Q: The target is a DUF1659 domain-containing protein from Bacillota, with this sequence: MPVTTDFLSNKLQVRSNYGVVDGKEVIKSKTYSHLKETATDDDIYAVAESLASLQVPTMEEVIKIESTLLIPGV

The starting binder is a nanobody, numbered sequentially along its chain: QVQLVESGGGLVQAGGSLRLSCAASGFTSGTDMVAWFRRAPGKEREFVAAILLRNDIAFYTDSVKGRFTISRDHAKNTVSLQMNSLRPEDTAVYYCATADLRTKRNYWGQGTRVTVSA

Backbone model:
Amino acid sequence: MPVTTDFLSNKLQVRSNYGVVDGKEVIKSKTYSHLKETATDDDIYAVAESLASLQVPTMEEVIKIESTLLIPGV
Amino acid sequence: QVQLVESGGGLVQAGGSLRLSCAASGFTSGTDMVAWFRRAPGKEREFVAAILLRNDIAFYTDSVKGRFTISRDHAKNTVSLQMNSLRPEDTAVYYCATADLRTKRNYWGQGTRVTVSA
């Protein structure tokens, strides 16, 4: 019997470049929680772009972190 | 023209609640997101919560999850931040901001002060 799944969470992680400090690029990750299961990948990317436009650092990567419970089939 | 006016700030004891509102005469069909940021004395401005206007999907920083709720009143064209279980660490000036990815025009309000006493 195939397993079934149960949605647990979606999180948005944005990795941004804060410029060069002491000869090193400063890359920081920020994670935003409480995404609804119905949020599409387009919605998540729009939030990341909107947040980047409101803040100083340059957005490097947008990562979706999806958590799903696997339930044994009967 | 977009004009953002925050309201609802004040002094409250720890454990108390406040509701902030952001009124905008110009939340247009082009506005993608409304967000709340805060700046504590001597600190950098930090993200608190955001709502996508097309489908009301909300996002929160981890430190406020479960205590703060962002919502939109479509009839009044306002965005609210309900802040429950307030802590002294929540003391800051709270700012409403809009993002419009198509025009790249962003607007910030003047801020409303929230003080949480121990």

A: All structures and binding effects discussed here are computed, and none is measured.

Q: Relative to the starting nanobody, is the A99P mutant a tighter or a looser binder?

A: Neither; predicted affinity is about the same. Proline stiffens the backbone of the binder's CDR3 loop, but neither version has a reliable placement on the target, so there are no contacts to compare. The starting sequence remains the working design.

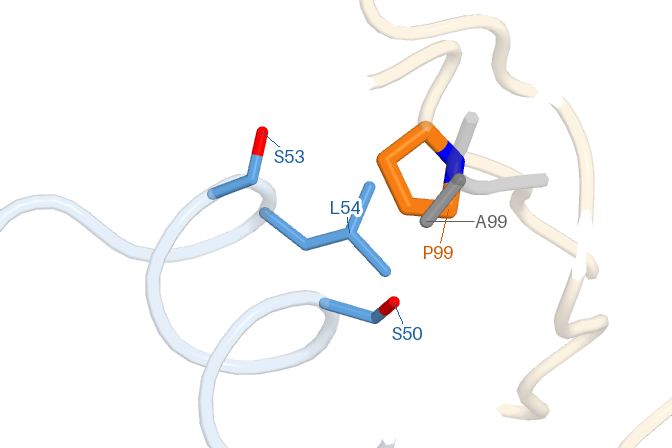
A99P near target Ser50, Ser53 and Leu54, with the old side chain gray, the new one orange and target residues blue. Throughout, dashed lines are the polar contacts of just the one model drawn; the text goes by what most predictions agree on, which may be fewer bonds.

Q: Does M33H make the nanobody less effective at binding?

A: Yes, it is predicted to be less effective, and the mutation is dropped. Histidine puts a polar ring in place of a flexible, hydrophobic methionine in CDR1. That may mean the position prefers a nonpolar side chain, though neither version docks clearly enough to show it.

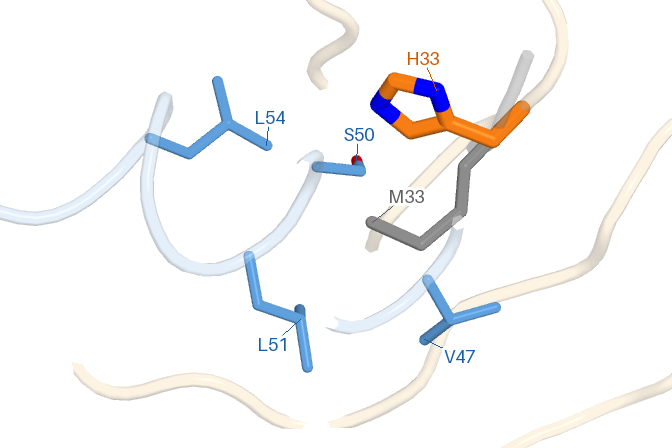
M33H beside target Val47, Ser50, Leu51 and Leu54.

Q: What would you anticipate from M33A, L52V and N106V together?

A: A decline in predicted binding, so the working design stays. The mutations shorten hydrophobic side chains in CDR1 and CDR2 and remove an amide from CDR3. With the binding geometry still uncertain, contacts cannot explain the decline.

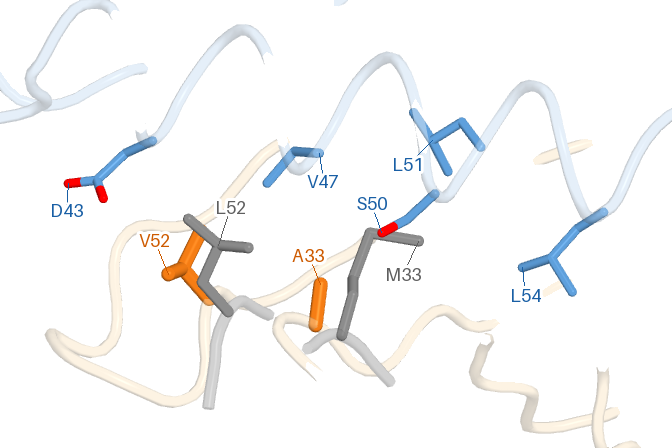
M33A and L52V with target Asp43, Val47, Ser50 and Leu51.

Q: Is the mutant with M33L and F59I a tighter or a looser binder than the working design?

A: Tighter, by prediction, and it becomes the working design. A well-defined complex now appears. The binder's Leu33 in CDR1 rests against Val47, Ser50 and Leu51 on a target helix, while its Ile59 in CDR2 meets target Tyr32, Leu35, Val47 and Leu51. Branched aliphatic side chains plausibly suit this largely hydrophobic patch, though neither mutation can be credited alone.

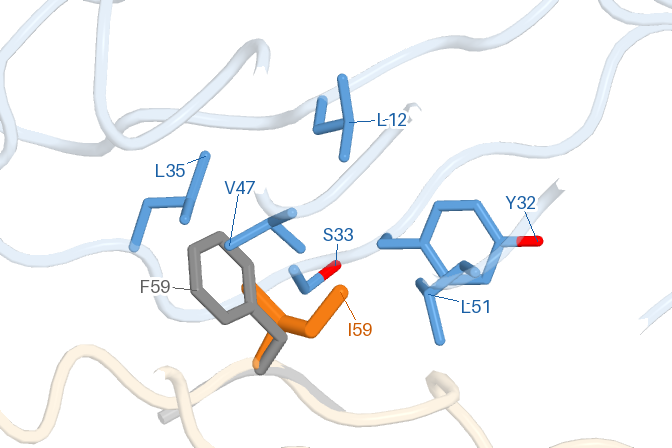
F59I among target Tyr32, Leu35, Val47 and Leu51.

Q: Do A35Y and L101T leave the binder less effective?

A: Yes, far less effective in the prediction, and neither is kept. In the working design, Ala35 of CDR1 just grazes target Leu51 and Leu54, and Leu101 of CDR3 lies against target Glu49 and Ser50. The mutant has no dependable placement. Tyrosine may crowd the helix, or threonine may give up useful packing.

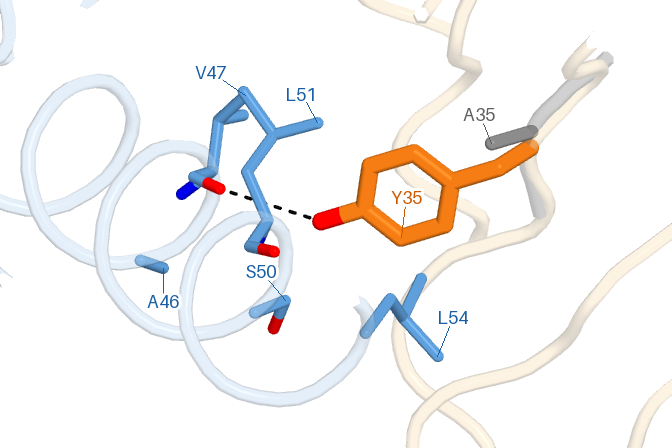
A35Y facing target Val47, Ser50, Leu51 and Leu54.

Q: What outcome would you expect from D32K, I57M and A58P?

A: A predicted improvement, and all three carry forward. In CDR1, Asp32 only brushes target Ser50, whereas Lys32 leans on target Ala46. In CDR2, Ile57 contacts target Ala39 and Asp43, while Met57 contacts Lys36 and Ala39. Binder position 58 trades a faint touch on target His34 and Leu35 for packing against Lys36.

Elsewhere, binder Asn106 gains a hydrogen bond to target Ser53, while binder Leu52, Arg54 and Ile59 lose packing on target Val47, Asp43 and Leu51, respectively. A positive charge may suit the helix's acidic residues, but its contribution is not isolated.

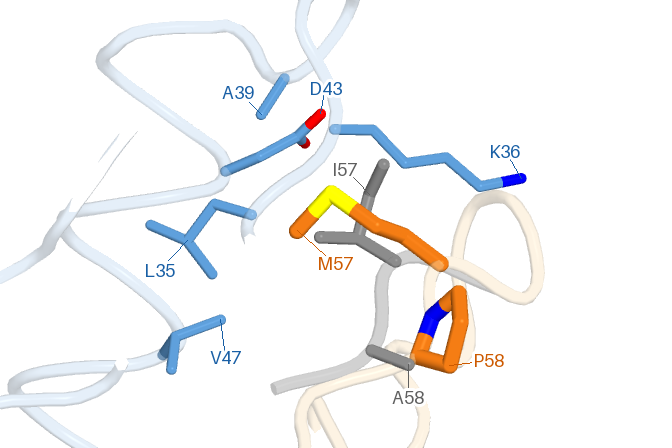
I57M and A58P near target Leu35, Lys36, Ala39 and Asp43.

Q: Does N55I give a tighter or a looser binder?

A: A tighter one, as modelled, and the mutation joins the working design. Asn55 in CDR2 hydrogen-bonds to target Asp43. Ile55 instead packs against target Lys36 and Ala39 and makes a backbone hydrogen bond to Lys36.

Binder Leu52 and Arg54 regain target Val47 and Asp43, and binder Met57 reaches target Leu35. Meanwhile, binder Pro58, Ile59 and Lys65 let go of target Lys36, Leu35 and His34, respectively. The nonpolar side chain seems to reseat the loop in a way that outweighs these losses.

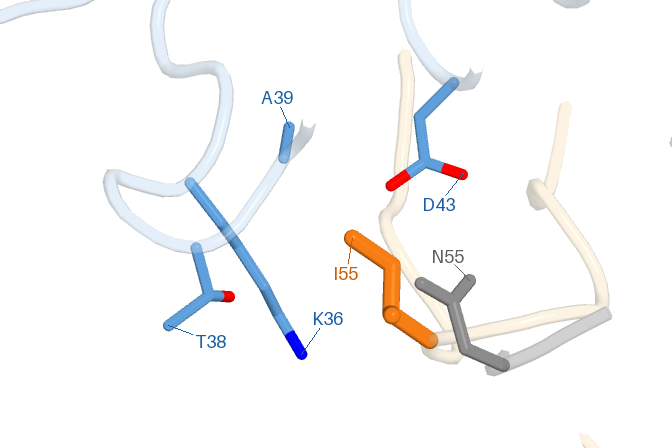
N55I with target Lys36, Thr38, Ala39 and Asp43.

Q: Is the binder less effective with M57Y and N106R?

A: Yes, predicted binding is much weaker, so both are discarded. Binder Tyr57 hydrogen-bonds to the backbone of target His34, Leu35 and Lys36 and packs along them, but lacks methionine's contact with target Ala39. Binder Ile55 also loses its backbone bond to target Lys36. In CDR3, Arg106 still touches target Leu54 but forfeits asparagine's hydrogen bonds to target Ser53. The new bonds apparently fail to make up for what is displaced.

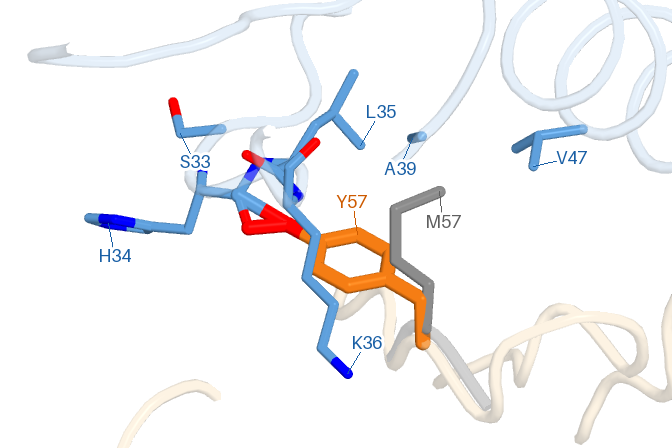
M57Y alongside target His34, Leu35, Lys36 and Ala39.

Q: What would you anticipate for A99P, R105P and N106T?

A: An improvement in computed binding, making this the working design. All three lie in CDR3. Pro99 keeps alanine's contact with target Leu54 and adds Ser50. Position 105 has no persistent contact before or after, and Thr106 stays on target Leu54 without the hydrogen bonds to Ser53. Binder Lys65 recovers target His34, while binder Leu101 leaves target Ala46.

The prolines may hold the loop in a suitable shape. A99P alone makes no real difference in the starting nanobody, so its share here is unclear.

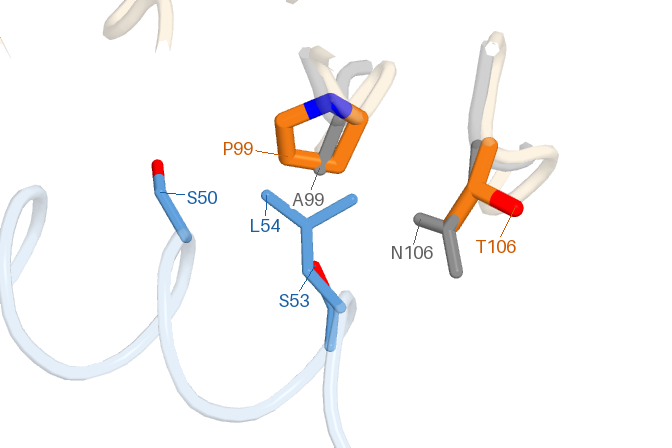
A99P and N106T beside target Ser50, Ser53 and Leu54.

Q: With L52D, D56G and P99G, is binding tighter or looser?

A: Far looser, by prediction, so the working design stands. Binder Leu52 packs against target Asp43 and Val47, binder Asp56 skims target Lys36, and binder Pro99 sits on target Ser50 and Leu54. The mutant no longer docks convincingly. An aspartate could be repelled by target Asp43, and two glycines could make the loops too flexible.

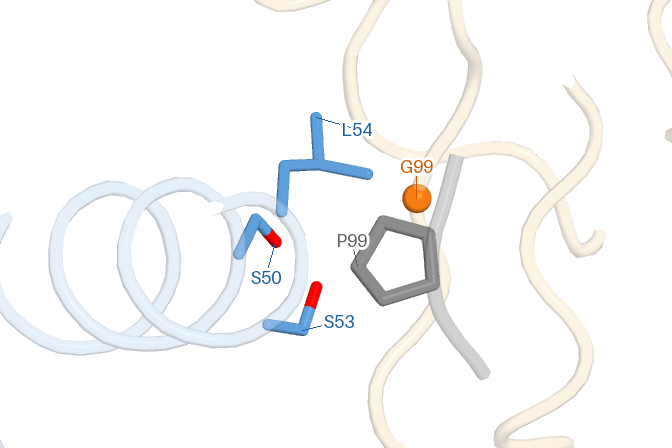
P99G near target Ser50, Ser53 and Leu54.

Q: Do I55E, I59S and P99Y make the binder less effective?

A: Yes, the predicted loss is large, and none is retained. The original side chains supply nonpolar packing: binder Ile55 on target Ala39, Ile59 on target Tyr32 and Val47, and Pro99 on target Ser50 and Leu54. No clear complex emerges for the mutant. Polar replacements probably suit those surfaces poorly, and tyrosine may be too bulky.

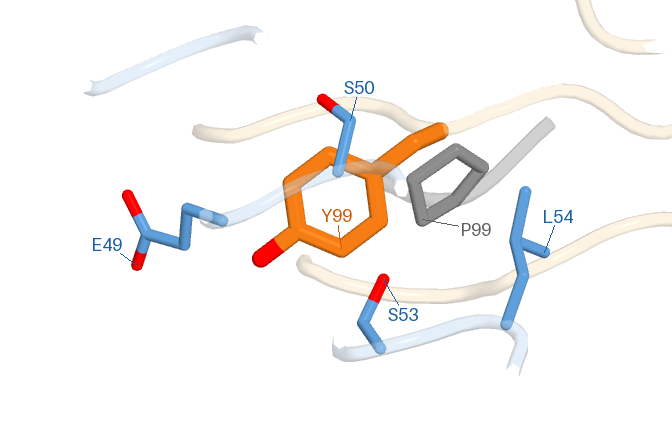
P99Y overlaid on the working design's pose, with target Glu49, Ser50, Ser53 and Leu54.

Q: What would you expect from M57W alone?

A: A steep decline in predicted binding, so methionine stays. Binder Trp57 keeps the contacts with target Leu35, Lys36 and Ala39 and adds Ile44 and Val47, while the binder's framework Phe47 loses target Tyr32. The contacts do not readily explain so large a drop, although the rigid ring might disturb the surrounding fit.

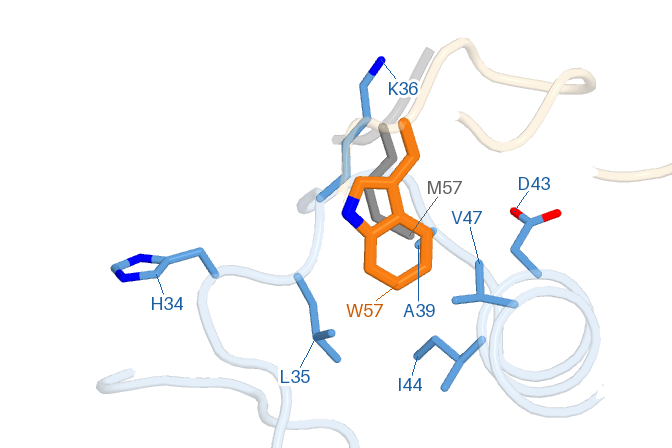
M57W among target Leu35, Lys36, Ala39, Ile44 and Val47.

Q: Is the M57A mutant tighter or looser than the working design?

A: Much looser in the prediction, and it is set aside. Binder Ala57 reaches only target Lys36, giving up Leu35 and Ala39. Taken with the tryptophan result, this suggests that the site needs reach and flexibility without the bulk of a ring.

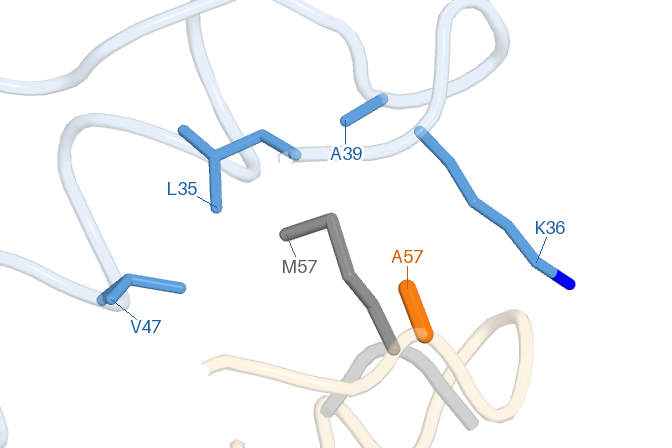
M57A with target Leu35, Lys36, Ala39 and Val47.

Q: Do L33I, L52K and I55V render the binder less effective?

A: Yes, far less effective as modelled, so all three are dropped. Binder Leu33 and Leu52 both cover target Val47, and binder Ile55 holds the target loop at Lys36 and Ala39. The mutant cannot be placed with confidence. Lysine might complement target Asp43, but it would also bring charge against Val47, while the other mutations alter branching or length. Any of these could contribute.

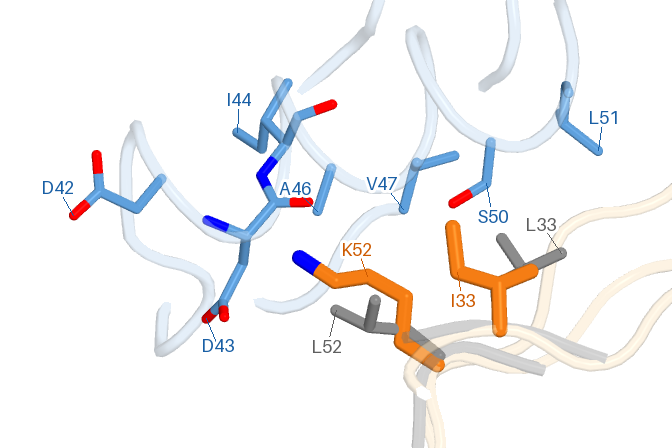
L33I and L52K overlaid on the working design's pose, with target Asp43, Val47, Ser50 and Leu51.

Q: What outcome would you anticipate for L33W?

A: A large predicted decline, so leucine remains. Binder Leu33 fits against target Val47, Ser50 and Leu51, whereas the tryptophan mutant has no settled binding geometry. Both side chains are hydrophobic, which points to size and shape as the likely problem.

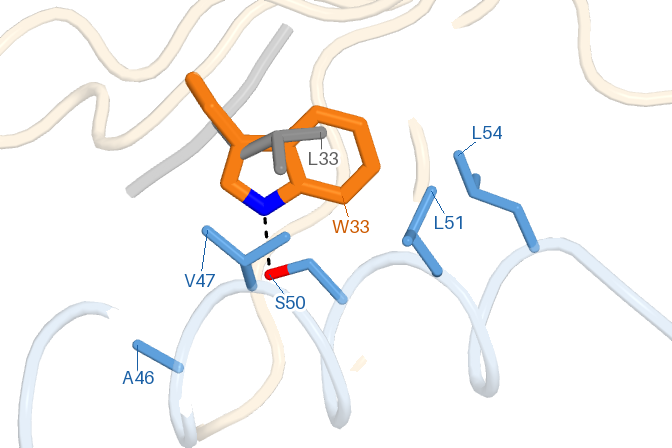
L33W facing target Val47, Ser50, Leu51 and Leu54.

Q: Does R54Q tighten or loosen binding?

A: It is predicted to loosen it greatly and is not kept. Arg54 in CDR2 forms a salt bridge with target Asp43. Glutamine is shorter and neutral, and with it the complex becomes uncertain. Since this is a single mutation, the arginine's charge or reach appears important.

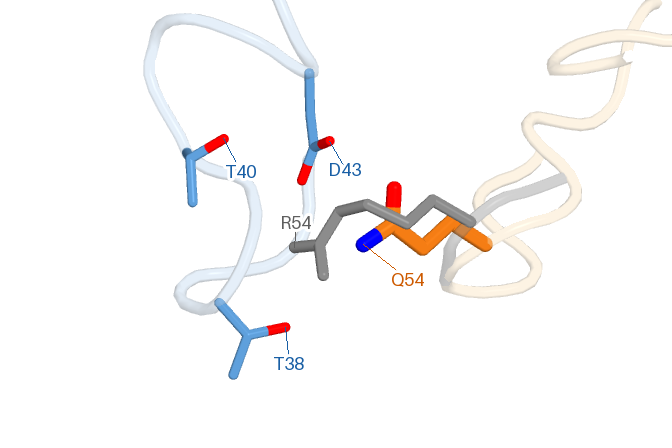
R54Q near target Thr38, Thr40 and Asp43.

Q: Does A97Y make the binder less effective?

A: Yes, computed binding is far weaker, so alanine stays. Ala97 in CDR3 touches target Leu54, and Tyr97 keeps that contact while adding a hydrogen bond to target Ser53. Binder Arg54 also gains a bond to the backbone of target Thr38, and binder Ile55 gains packing on target Lys36.

However, binder Lys32, Leu33 and Phe37 lose target Ala46, Leu51 and Gln55, respectively. The larger ring may tilt the nanobody away from its seat along the helix.

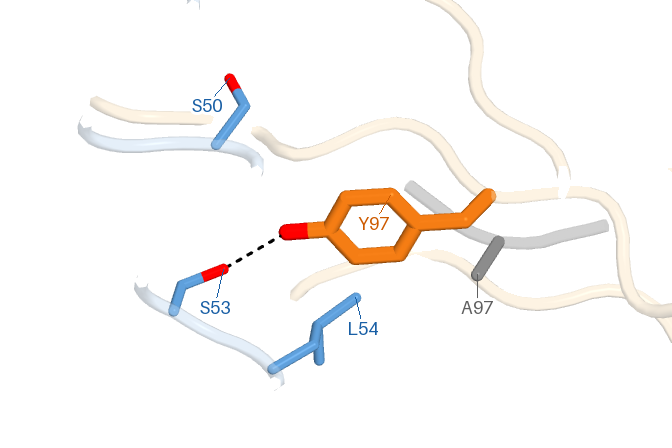
A97Y beside target Ser50, Ser53 and Leu54.

Q: What would you expect from R54K, I59F and T106N?

A: A sharp decline in predicted binding, leaving the working design unchanged. Binder Lys54 preserves the salt bridge to target Asp43. Binder Phe59 keeps target Tyr32 and Val47 and adds Leu35, and binder Asn106 keeps target Leu54 and bonds to the backbone of Ser53. Binder Lys32 and Lys65 lose target Ala46 and His34, but these modest shifts do not clearly account for the drop.

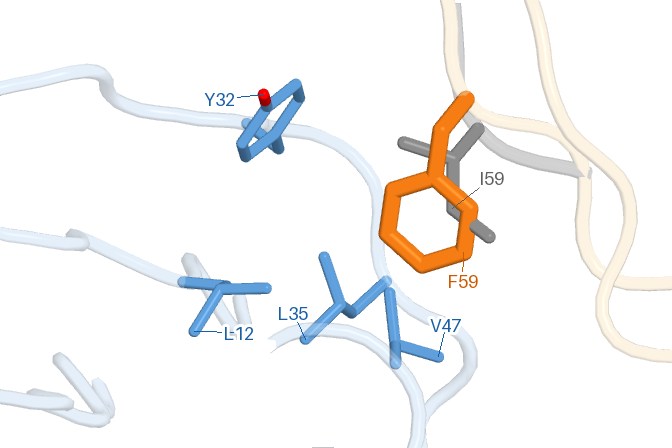
I59F among target Leu12, Tyr32, Leu35 and Val47.

Q: Is the mutant with K32L, R54K and M57I a tighter or a looser binder?

A: Far looser, by prediction, and it is not adopted. It alters the binder residues that engage target Ala46, Asp43 and the loop from Leu35 to Ala39, and no trustworthy complex results. Lysine's shorter reach or isoleucine's branching may spoil the fit of CDR2, and losing the charge of binder Lys32 may also matter.

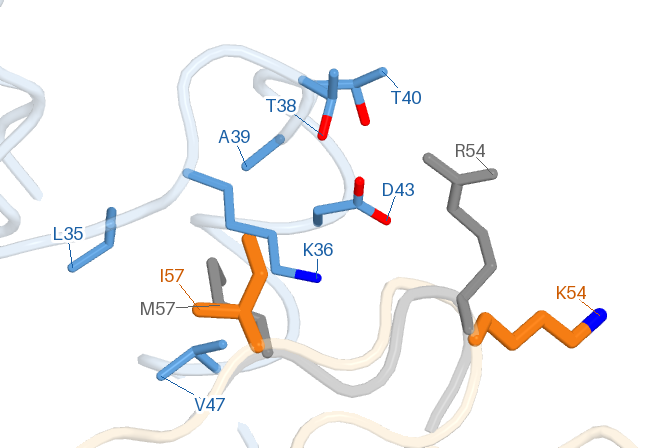
M57I and R54K overlaid on the working design's pose, with target Leu35, Lys36, Ala39 and Asp43.

Q: Which design comes out best overall?

A: The one carrying D32K, M33L, N55I, I57M, A58P, F59I, A99P, R105P and N106T. It is predicted to bind far better than the starting nanobody, with a confidently modelled interface. Its sequence is: QVQLVESGGGLVQAGGSLRLSCAASGFTSGTKLVAWFRRAPGKEREFVAAILLRIDMPIYTDSVKGRFTISRDHAKNTVSLQMNSLRPEDTAVYYCATPDLRTKPTYWGQGTRVTVSA

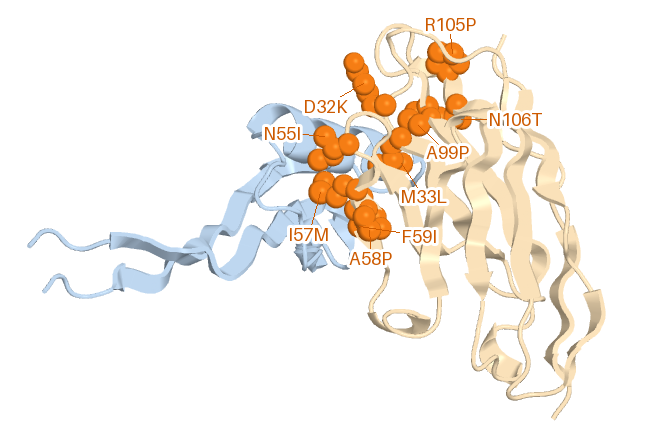
The whole final complex, with the target pale blue, the binder pale orange and side chains that differ from the start as orange spheres.

Q: What does this target want from a binder?

A: The predictions favor closely fitted nonpolar side chains along the target helix bearing Val47, Leu51 and Leu54. Binder Leu33, Leu52 and Ile59 gather around target Val47. The binder's compact Ala97, Pro99 and Thr106 join its framework Phe37 and Trp108 around target Leu54, and its Phe47 covers target Tyr32 and Leu51.

At the target loop from Leu35 to Ala39, they favor isoleucine at binder position 55 and a flexible methionine at 57. Positive side chains meet the helix's acidic residues: binder Arg54 pairs with target Asp43, and binder Lys104 with target Glu49, though only the arginine is tested by mutation.

The single mutants argue against large aromatics at binder positions 33, 57 and 97, against trimming Met57 to alanine, and against neutralizing Arg54. The combined mutants suggest, less firmly, avoiding charged or polar side chains at binder positions 52, 55 and 59. Overall, the predictions favor preserving the fit across both helix and loop over adding contacts at any one spot.